Scientist: How can a small helical protein cover exposed greasy side chains while also satisfying the polar backbone and charges beside them? That is the problem at this site on an F-box associated domain-containing protein from Caenorhabditis.

The target sequence: MRLDTITLTEQDLIQFLHKWISNEAYHNLETLSIYTEHRINIDLIRQAIEFEEYDPSHPEKRPADYRIDQSYVSSTPITLYLNQDFVEIKRITDGKRAFLALGPFDFDLLVHKD

The starting binder, with 70 residues: HRRSRISLRDAEIVLEAFLKEPDKDPDEILEKFKDFFQELVEKAENEEELEELRRFSSQVLVQFIRSFNQ

Structure prediction before any mutation:
């Protein structure tokens, strides 16, 4: 398997997000982080999903930060701040919340821990 | 005499085998990936090795997503 030749596409992420949102797959997912060397057109992804923007006038509507205790890339816990870079999506079957950061070179999905 | 890159090559073989299992429950496969990558992260000795692991984990996840989307 030649993993170095695989390039992430917008459609890959859109299909992944749709499966999580519809609860077709990834039921126990906590966090997912993907980094790419190729620029991703984030506007195409944003057009394909429904989400809620961060509302800075109402910071109490979401947690201030998110703790990742076990990540793919660090032996120690990571704390991420749920700022304006994150939008909120909801799983349609149960309303489970997730925080999504879309950058041109990275993708973070953080499923809310109740 | 082996470097951490050789360990990543062995990891590719193991993770490819996970992707070929007939019962492809994506939640179970992701949990196995998380456990395996955490073991590799704990063995990393410097920032260069961590950056290589970050790129490696991203490539594995992309391949997993594509395999499951099909």
């Amino acid at each position: 398997m030649r993993l170095d030749t695989i390039t992430l596409t917008e459609q890959d992420l859109i299909q992944f997000l749709h499966k999580w949102i519809s609860n077709e797959a990834y039921h126990n997912l906590e966090t997912l982080s993907i980094y790419t060397e190729h620029r991703i057109n984030i506007d195409l992804i944003r057009q394909a999903i429904e989400f809620e923007e961060y509302d800075p006038s109402h910071p109490e509507k979401r947690p201030a930060d998110y703790r990742i205790d076990q990540s793919y890339v660090s032996s120690t816990p990571i704390t991420l701040y749920l700022n304006q870079d994150f939008v909120e999506i909801k799983r349609i079957t149960d309303g489970k919340r997730a925080f999504l950061a879309l950058g041109p070179f990275d993708f973070d999905l953080l499923v809310h821990k109740d | 005499h082996r470097r951490s890159r050789i360990s990543l090559r062995d990891a590719e073989i193991v993770l490819e085998a996970f992707l070929k299992e007939p019962d492809k429950d994506p939640d179970e496969i992701l949990e196995k990936f998380k456990d395996f990558f955490q073991e590799l992260v704990e063995k990393a000795e410097n920032e260069e090795e961590l950056e290589e692991l970050r790129r490696f984990s991203s490539q594995v996840l992309v391949q997993f997503i594509r395999s499951f989307n099909q």

Colleague: All structures and binding changes here are computed, not measured. Each trial mutates the current lead, the best binder so far.

Scientist: In the binder's third helix, Ile65 lies against target Asp12 and Phe16. Does binding get worse or better with I65Y?

Colleague: Far worse, most likely. No reliable bound arrangement emerges. Tyrosine's long ring and hydroxyl may not fit a space suited to a smaller aliphatic side chain.

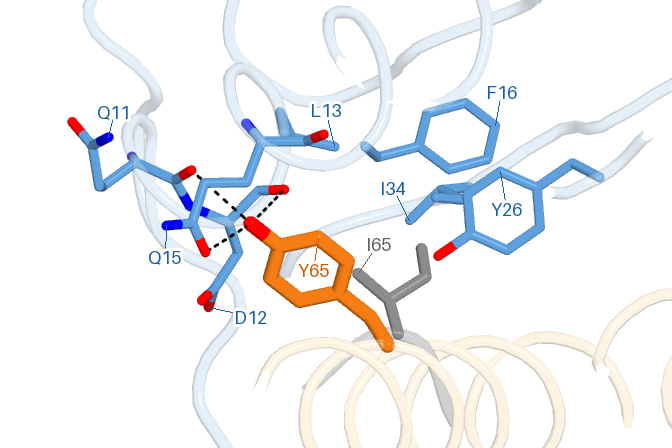
I65Y near target Asp12 and Phe16, with the old side chain gray, the new one orange and target residues blue. Each close-up shows one of several predicted models, with close polar atoms joined by dashes; the text counts only contacts that most of the models share.

Scientist: Binder Ile6 sits in a loop with no consistent target contact. Say what I6L does to the interaction.

Colleague: Nothing notable is predicted. Leucine also stays clear of the target, though binder Gln59 loses touch with target Leu3.

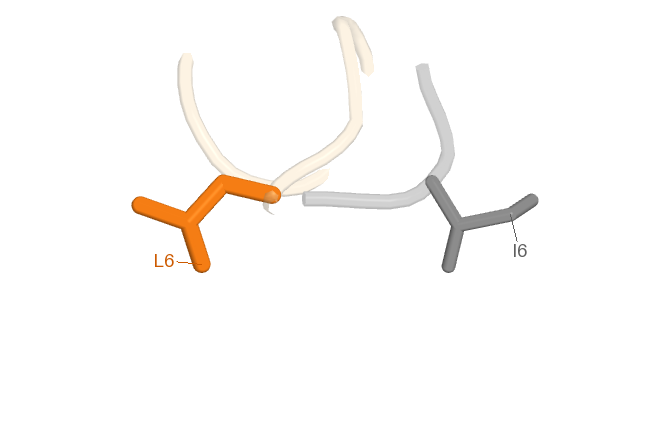
I6L, with no target residue close enough to draw.

Scientist: Next come E16Q, F56Y and F68M. Glu16 hydrogen-bonds to the backbone of target Met1, and Phe56 touches target Leu3. Phe68 meets target Lys19, Ala25 and Tyr26. Should I worry about binding?

Colleague: No, the prediction leaves it about the same. Gln16 and Tyr56 make no lasting contacts, and Met68 only grazes target Lys19 and Tyr26. The lost contacts seem dispensable here. We keep the starting design.

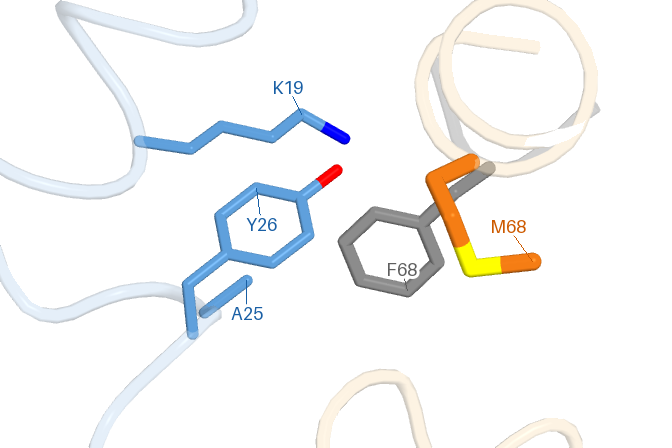
F68M beside target Lys19, Ala25 and Tyr26.

Scientist: Val60, in the third helix, rests on target Leu3. True or false: V60A and the current lead bind about equally?

Colleague: False; the variant is predicted to bind better, and becomes the current lead. Alanine hardly reaches target Leu3, while binder Lys34 gains a hydrogen bond to the backbone of target Thr31 and some packing elsewhere disappears. Alanine favors helices more than valine does, which may help.

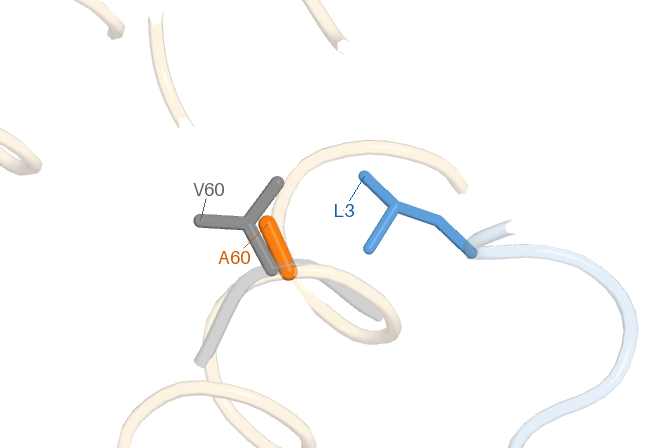
V60A beside target Leu3.

Scientist: Arg9, in the first helix, is near the like charge of target Arg2. Should I expect R9K to boost binding?

Colleague: No, expect no change. Lysine keeps the positive charge and finds no regular partner on the target.

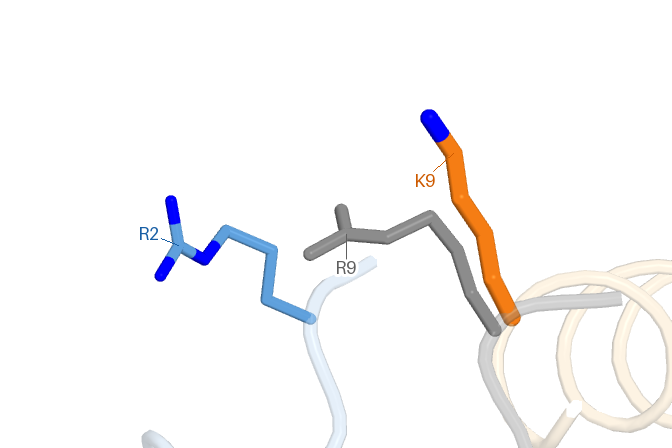
R9K near target Arg2.

Scientist: Besides that hydrogen bond, Lys34 in the second helix touches target Tyr72. Ile65 still meets target Asp12 and Phe16. What are K34F and I65L together likely to do?

Colleague: Likely enhance binding, so both carry forward. Phe34 gives up the hydrogen bond but nestles against target Leu29, Leu32 and Tyr72, and Leu65 stays on target Phe16. Covering more hydrophobic surface could explain the gain, though neither mutation can claim it alone.

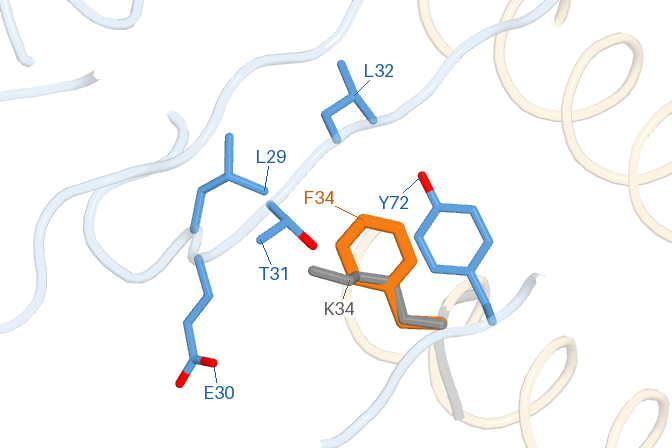
K34F among target Leu29, Thr31, Leu32 and Tyr72.

Scientist: Arg54 lies on target Tyr35 and Val73. Arg66 forms a salt bridge with target Asp12 and a hydrogen bond to target Thr7's backbone. Gln70 brushes target Gln15 and Lys19. Is binding worse or better with R54E, R66S and Q70L?

Colleague: Much worse, most likely, with no convincing complex. Serine cannot replace the salt bridge, and position 54 reverses its charge, but the blame cannot be divided.

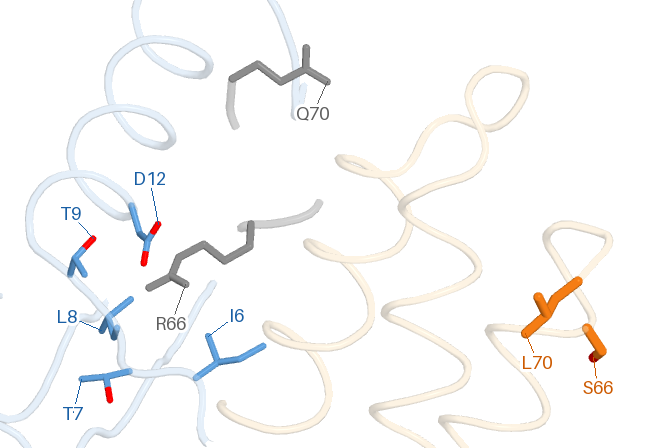
R66S and Q70L overlaid on the earlier pose, with target Thr7 and Asp12.

Scientist: Say what R66A alone does, given that arginine's links to target Asp12 and Thr7.

Colleague: It is predicted to loosen the interaction drastically, leaving no dependable placement. Arginine can pair with a carboxylate and donate to a backbone carbonyl at once. Alanine does neither, so I infer that Arg66 is an anchor, whose loss could also explain the previous trial.

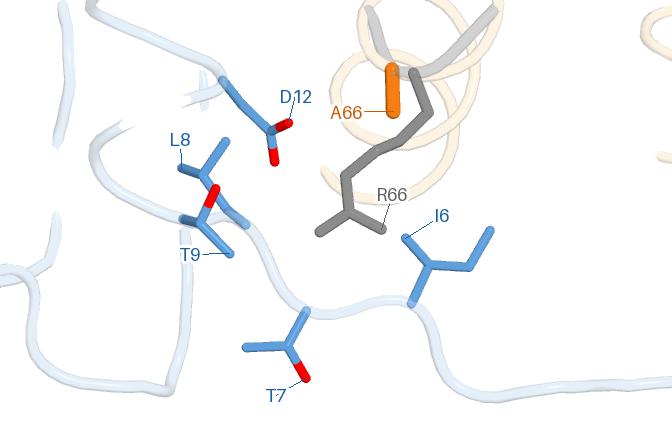
R66A overlaid on the earlier pose, near target Thr7 and Asp12.

Scientist: The binder's Arg2 is in a loop, without a stable target contact. Should I fear that R2P wrecks binding?

Colleague: No, modelled binding holds. Proline makes no lasting contact either, and a terminal loop can probably absorb its rigidity.

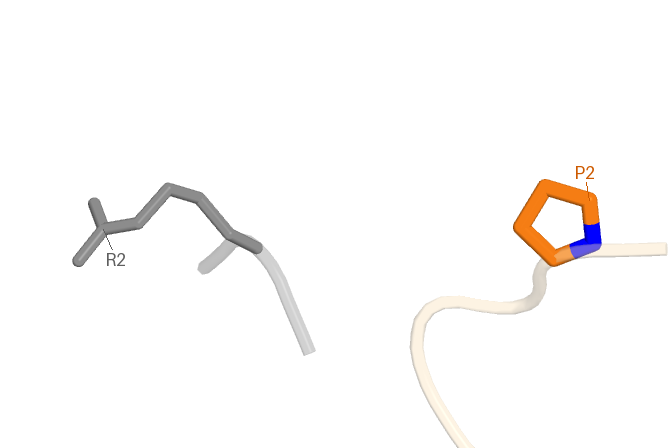
R2P, with no target residue within drawing range.

Scientist: Leu30 touches target Tyr26, Gln63 target Ile6, and Leu65 target Phe16. True or false: a variant with L30F, Q63K and L65Y binds about as well as the current lead?

Colleague: False; it is predicted to bind far worse, and cannot be placed with confidence. Tyr65 is the natural suspect after its earlier showing, although the other mutations may contribute.

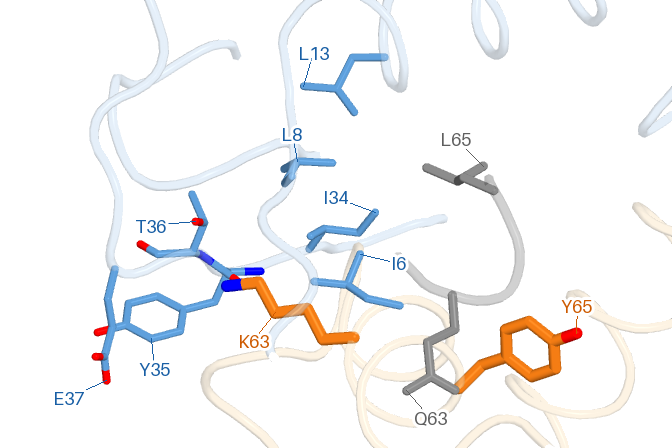
L65Y and Q63K overlaid on the earlier pose, with target Ile6, Leu8, Leu13 and Ile34.

Scientist: Asp27 hydrogen-bonds to the backbone of target Tyr26 and His27. Leu61 sits among target Leu32, Ile34 and Tyr72, and Leu65 on target Phe16. Should I expect a boost from D27W, L61I and L65D?

Colleague: No, expect a steep decline, with no trustworthy complex. Tryptophan cannot mimic aspartate's hydrogen bonding, isoleucine reshapes a hydrophobic contact, and Asp65 would bring a charge to a greasy spot. Any could be responsible.

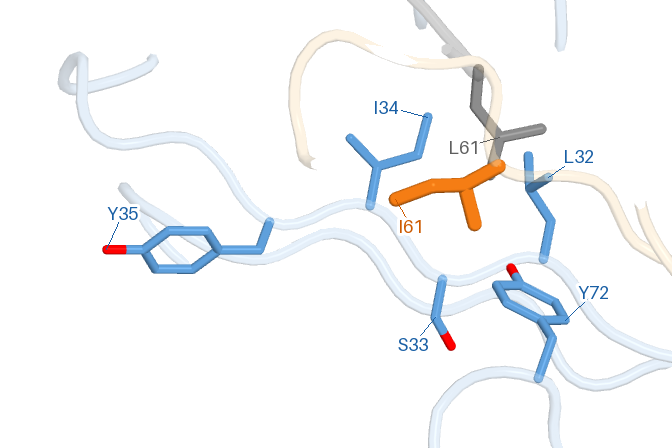
L61I overlaid on the earlier pose, with target Leu32, Ile34 and Tyr72.

Scientist: Val41, in the second helix, contacts target Tyr72, Ser74 and Ser75. What is V41R likely to do?

Colleague: Likely nothing. Arginine stays against target Tyr72 and hydrogen-bonds to the backbone of target Ser71 and Ser74. Those bonds may merely repay the cost of immobilizing a long, well-hydrated side chain. Valine stays.

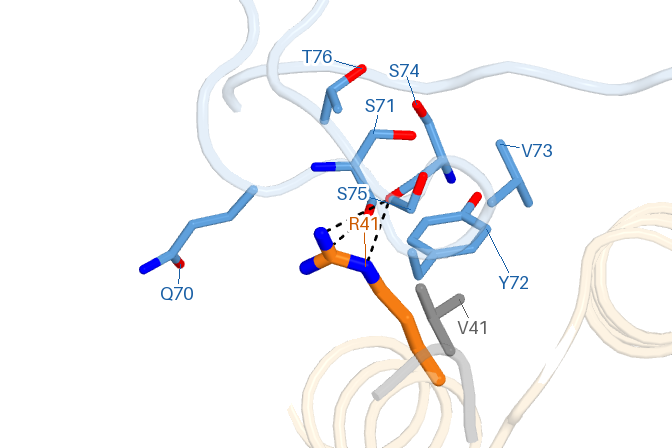
V41R beside target Ser71, Tyr72, Ser74 and Ser75.

Scientist: Gln38 skims target Ser71 and Tyr72, while Phe68's backbone hydrogen-bonds to target Lys19. Do Q38G and F68H make binding worse or better?

Colleague: Worse, most likely. Both positions keep those contacts, and binder Asn69 gains a hydrogen bond to target Lys19. However, binder Phe37 leaves target Tyr72, and binder Arg55 leaves target Tyr35. That lost packing may matter, but the cause is unclear.

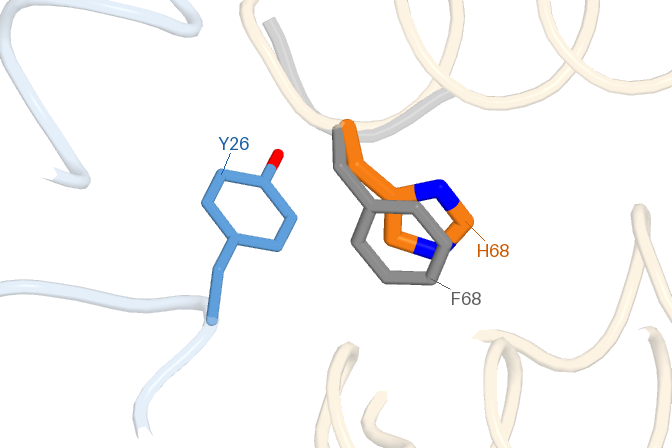
F68H near target Tyr26.

Scientist: Val62 fits against target Ile6 and Leu8, and Phe64 against target Tyr26. Say what V62F with F64Y does.

Colleague: The modelled interaction loosens greatly. Tyr64 keeps its partner, but Phe62 shifts to target Thr9, Leu13 and Ile34. Its ring may be too large for valine's niche, though the new hydroxyl at 64 is not ruled out.

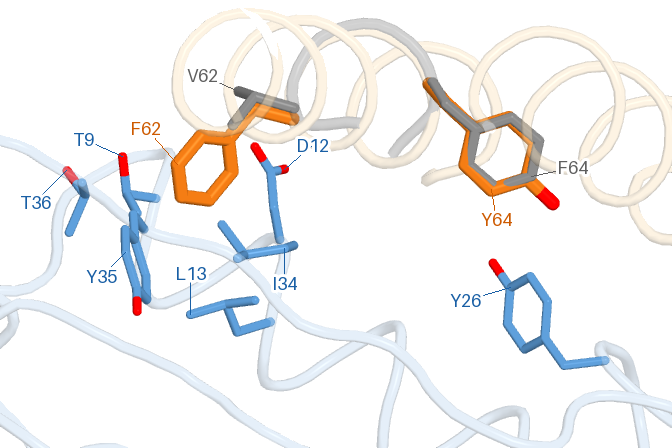
V62F and F64Y with target Thr9, Leu13, Tyr26 and Ile34.

Scientist: Asp27 holds the backbone of target Tyr26 and His27, Ser57 touches target Tyr72, and Phe68's backbone binds target Lys19. Should I worry about D27T, S57F and F68D?

Colleague: Yes, binding is predicted to worsen sharply, and no credible complex appears. Threonine may lose the hydrogen bonds, Phe57 may crowd target Tyr72, and Asp68 removes hydrophobic bulk. Their effects cannot be separated.

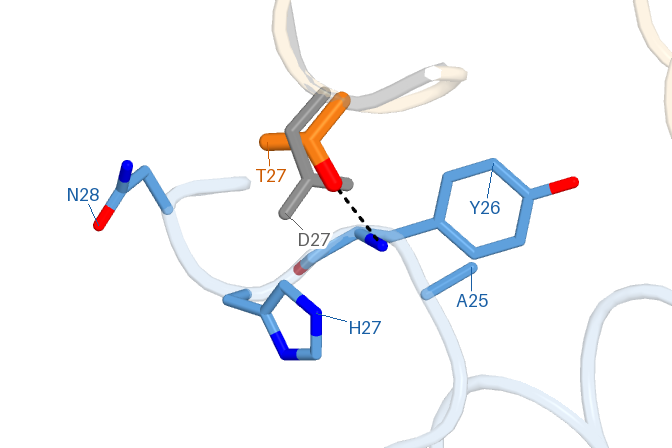
D27T beside target Ala25, Tyr26, His27 and Asn28.

Scientist: Ile13, in the first helix, has no persistent target contact. True or false: I13L binds about as well as the current lead?

Colleague: True, by prediction. Leucine is similarly hydrophobic and also stays off the target. Binder Val41 loses contact with target Ser75, at no evident cost.

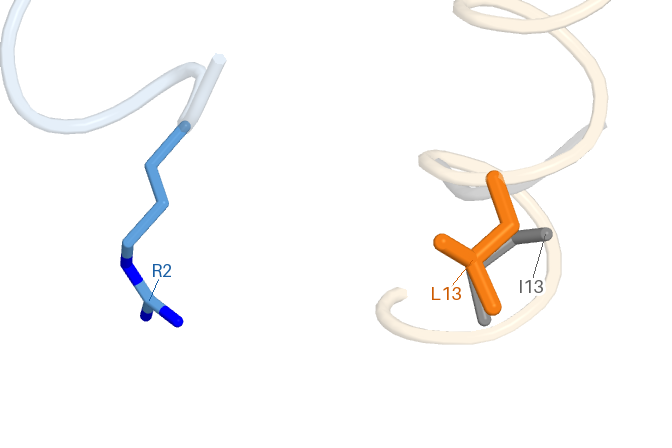
I13L near target Arg2.

Scientist: Glu12 touches target Leu3 and forms a salt bridge with target Arg2. Phe34 covers target Leu29, Leu32 and Tyr72, and Val62 meets target Ile6 and Leu8. Should I expect a boost from E12Q, F34L and V62S?

Colleague: No, expect about the same binding. Gln12 disengages, Leu34 retains only target Tyr72, and Ser62 only target Leu8. Binder Asp27 gains contacts with target Ala25 and His27, perhaps compensating. Nothing carries forward, but this salt bridge looks expendable, and position 62 seems to tolerate shrinking.

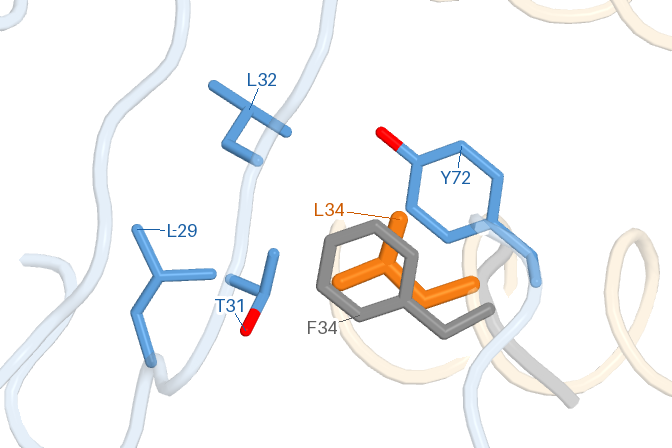
F34L with target Leu29, Leu32 and Tyr72.

Scientist: Glu12 still pairs with target Arg2, Gln38 skims target Ser71 and Tyr72, and Gln63 touches target Ile6. What are E12A, Q38G and Q63A likely to do?

Colleague: Likely enhance binding, and all three join the current lead. Ala12 loses the salt bridge but still touches target Leu3. Gly38 grazes target Ser71, and Ala63 lightly meets target Met1, Leu3 and Ile6. The contacts don't explain the gain; perhaps fewer flexible polar groups must shed water. Q38G also appeared in a variant predicted to be weaker, so its own effect is uncertain.

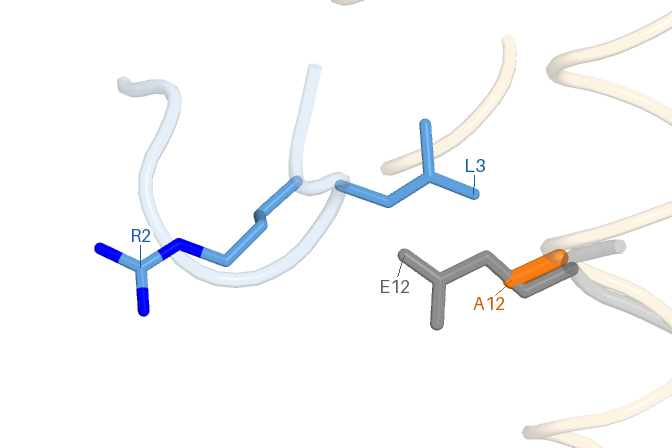
E12A beside target Arg2 and Leu3.

Scientist: Ser58, in the third helix, lies against target Ile34 and Tyr35 and hydrogen-bonds to the latter's backbone. Is binding worse or better with S58M?

Colleague: Far worse, most likely. Methionine keeps both neighbors and reaches target Tyr72, but loses the hydrogen bond. Binder Arg54 also loses its bond to target Ser33's backbone, and binder Phe37 leaves target Tyr72. A small hydroxyl apparently suits this strand better than hydrophobic bulk.

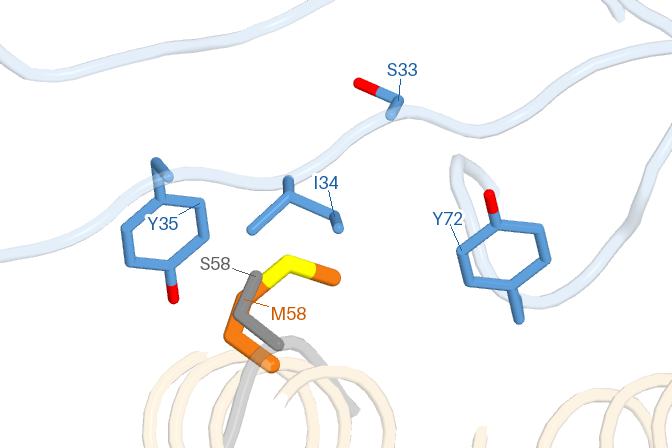
S58M with target Ser33, Ile34, Tyr35 and Tyr72.

Scientist: Which design comes out best overall?

Colleague: The one carrying E12A, K34F, Q38G, V60A, Q63A and I65L. It is predicted to bind far better than the start, with a confidently modelled interface.

Its sequence: HRRSRISLRDAAIVLEAFLKEPDKDPDEILEKFFDFFGELVEKAENEEELEELRRFSSQALVAFLRSFNQ

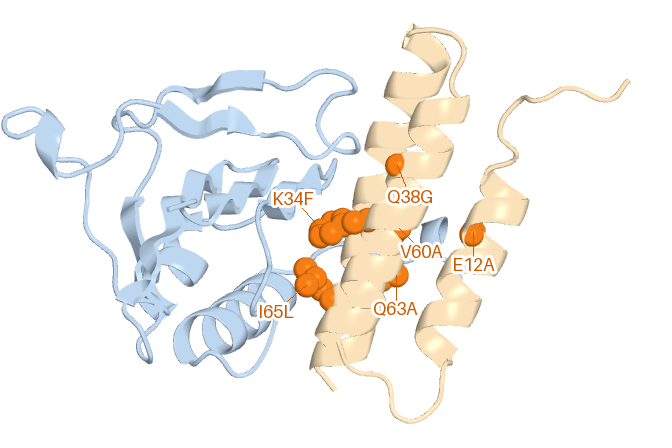
The final complex, with the target pale blue, the binder pale orange and the mutated side chains as orange spheres.

Scientist: So what does this target want from a binder?

Colleague: The predictions favor hydrophobic packing secured by specific polar contacts. The clearest needs are arginine at binder position 66, for target Asp12 and Thr7, and a small hydrogen-bonding serine at 58, for target Tyr35's backbone. Asp27 also binds target backbone, though it is never tested alone.

For packing, they favor an aliphatic residue at 65 against target Phe16, with Phe34, Phe37 and Leu61 around target Tyr72. Near target Leu3, small side chains do well: alanine at 60 and, less certainly, at 12 and 63.

They argue against removing Arg66, or placing tyrosine at 65, methionine at 58 and possibly phenylalanine at 62. Here, the fit of a side chain seems to count for more than how many neighbors it touches.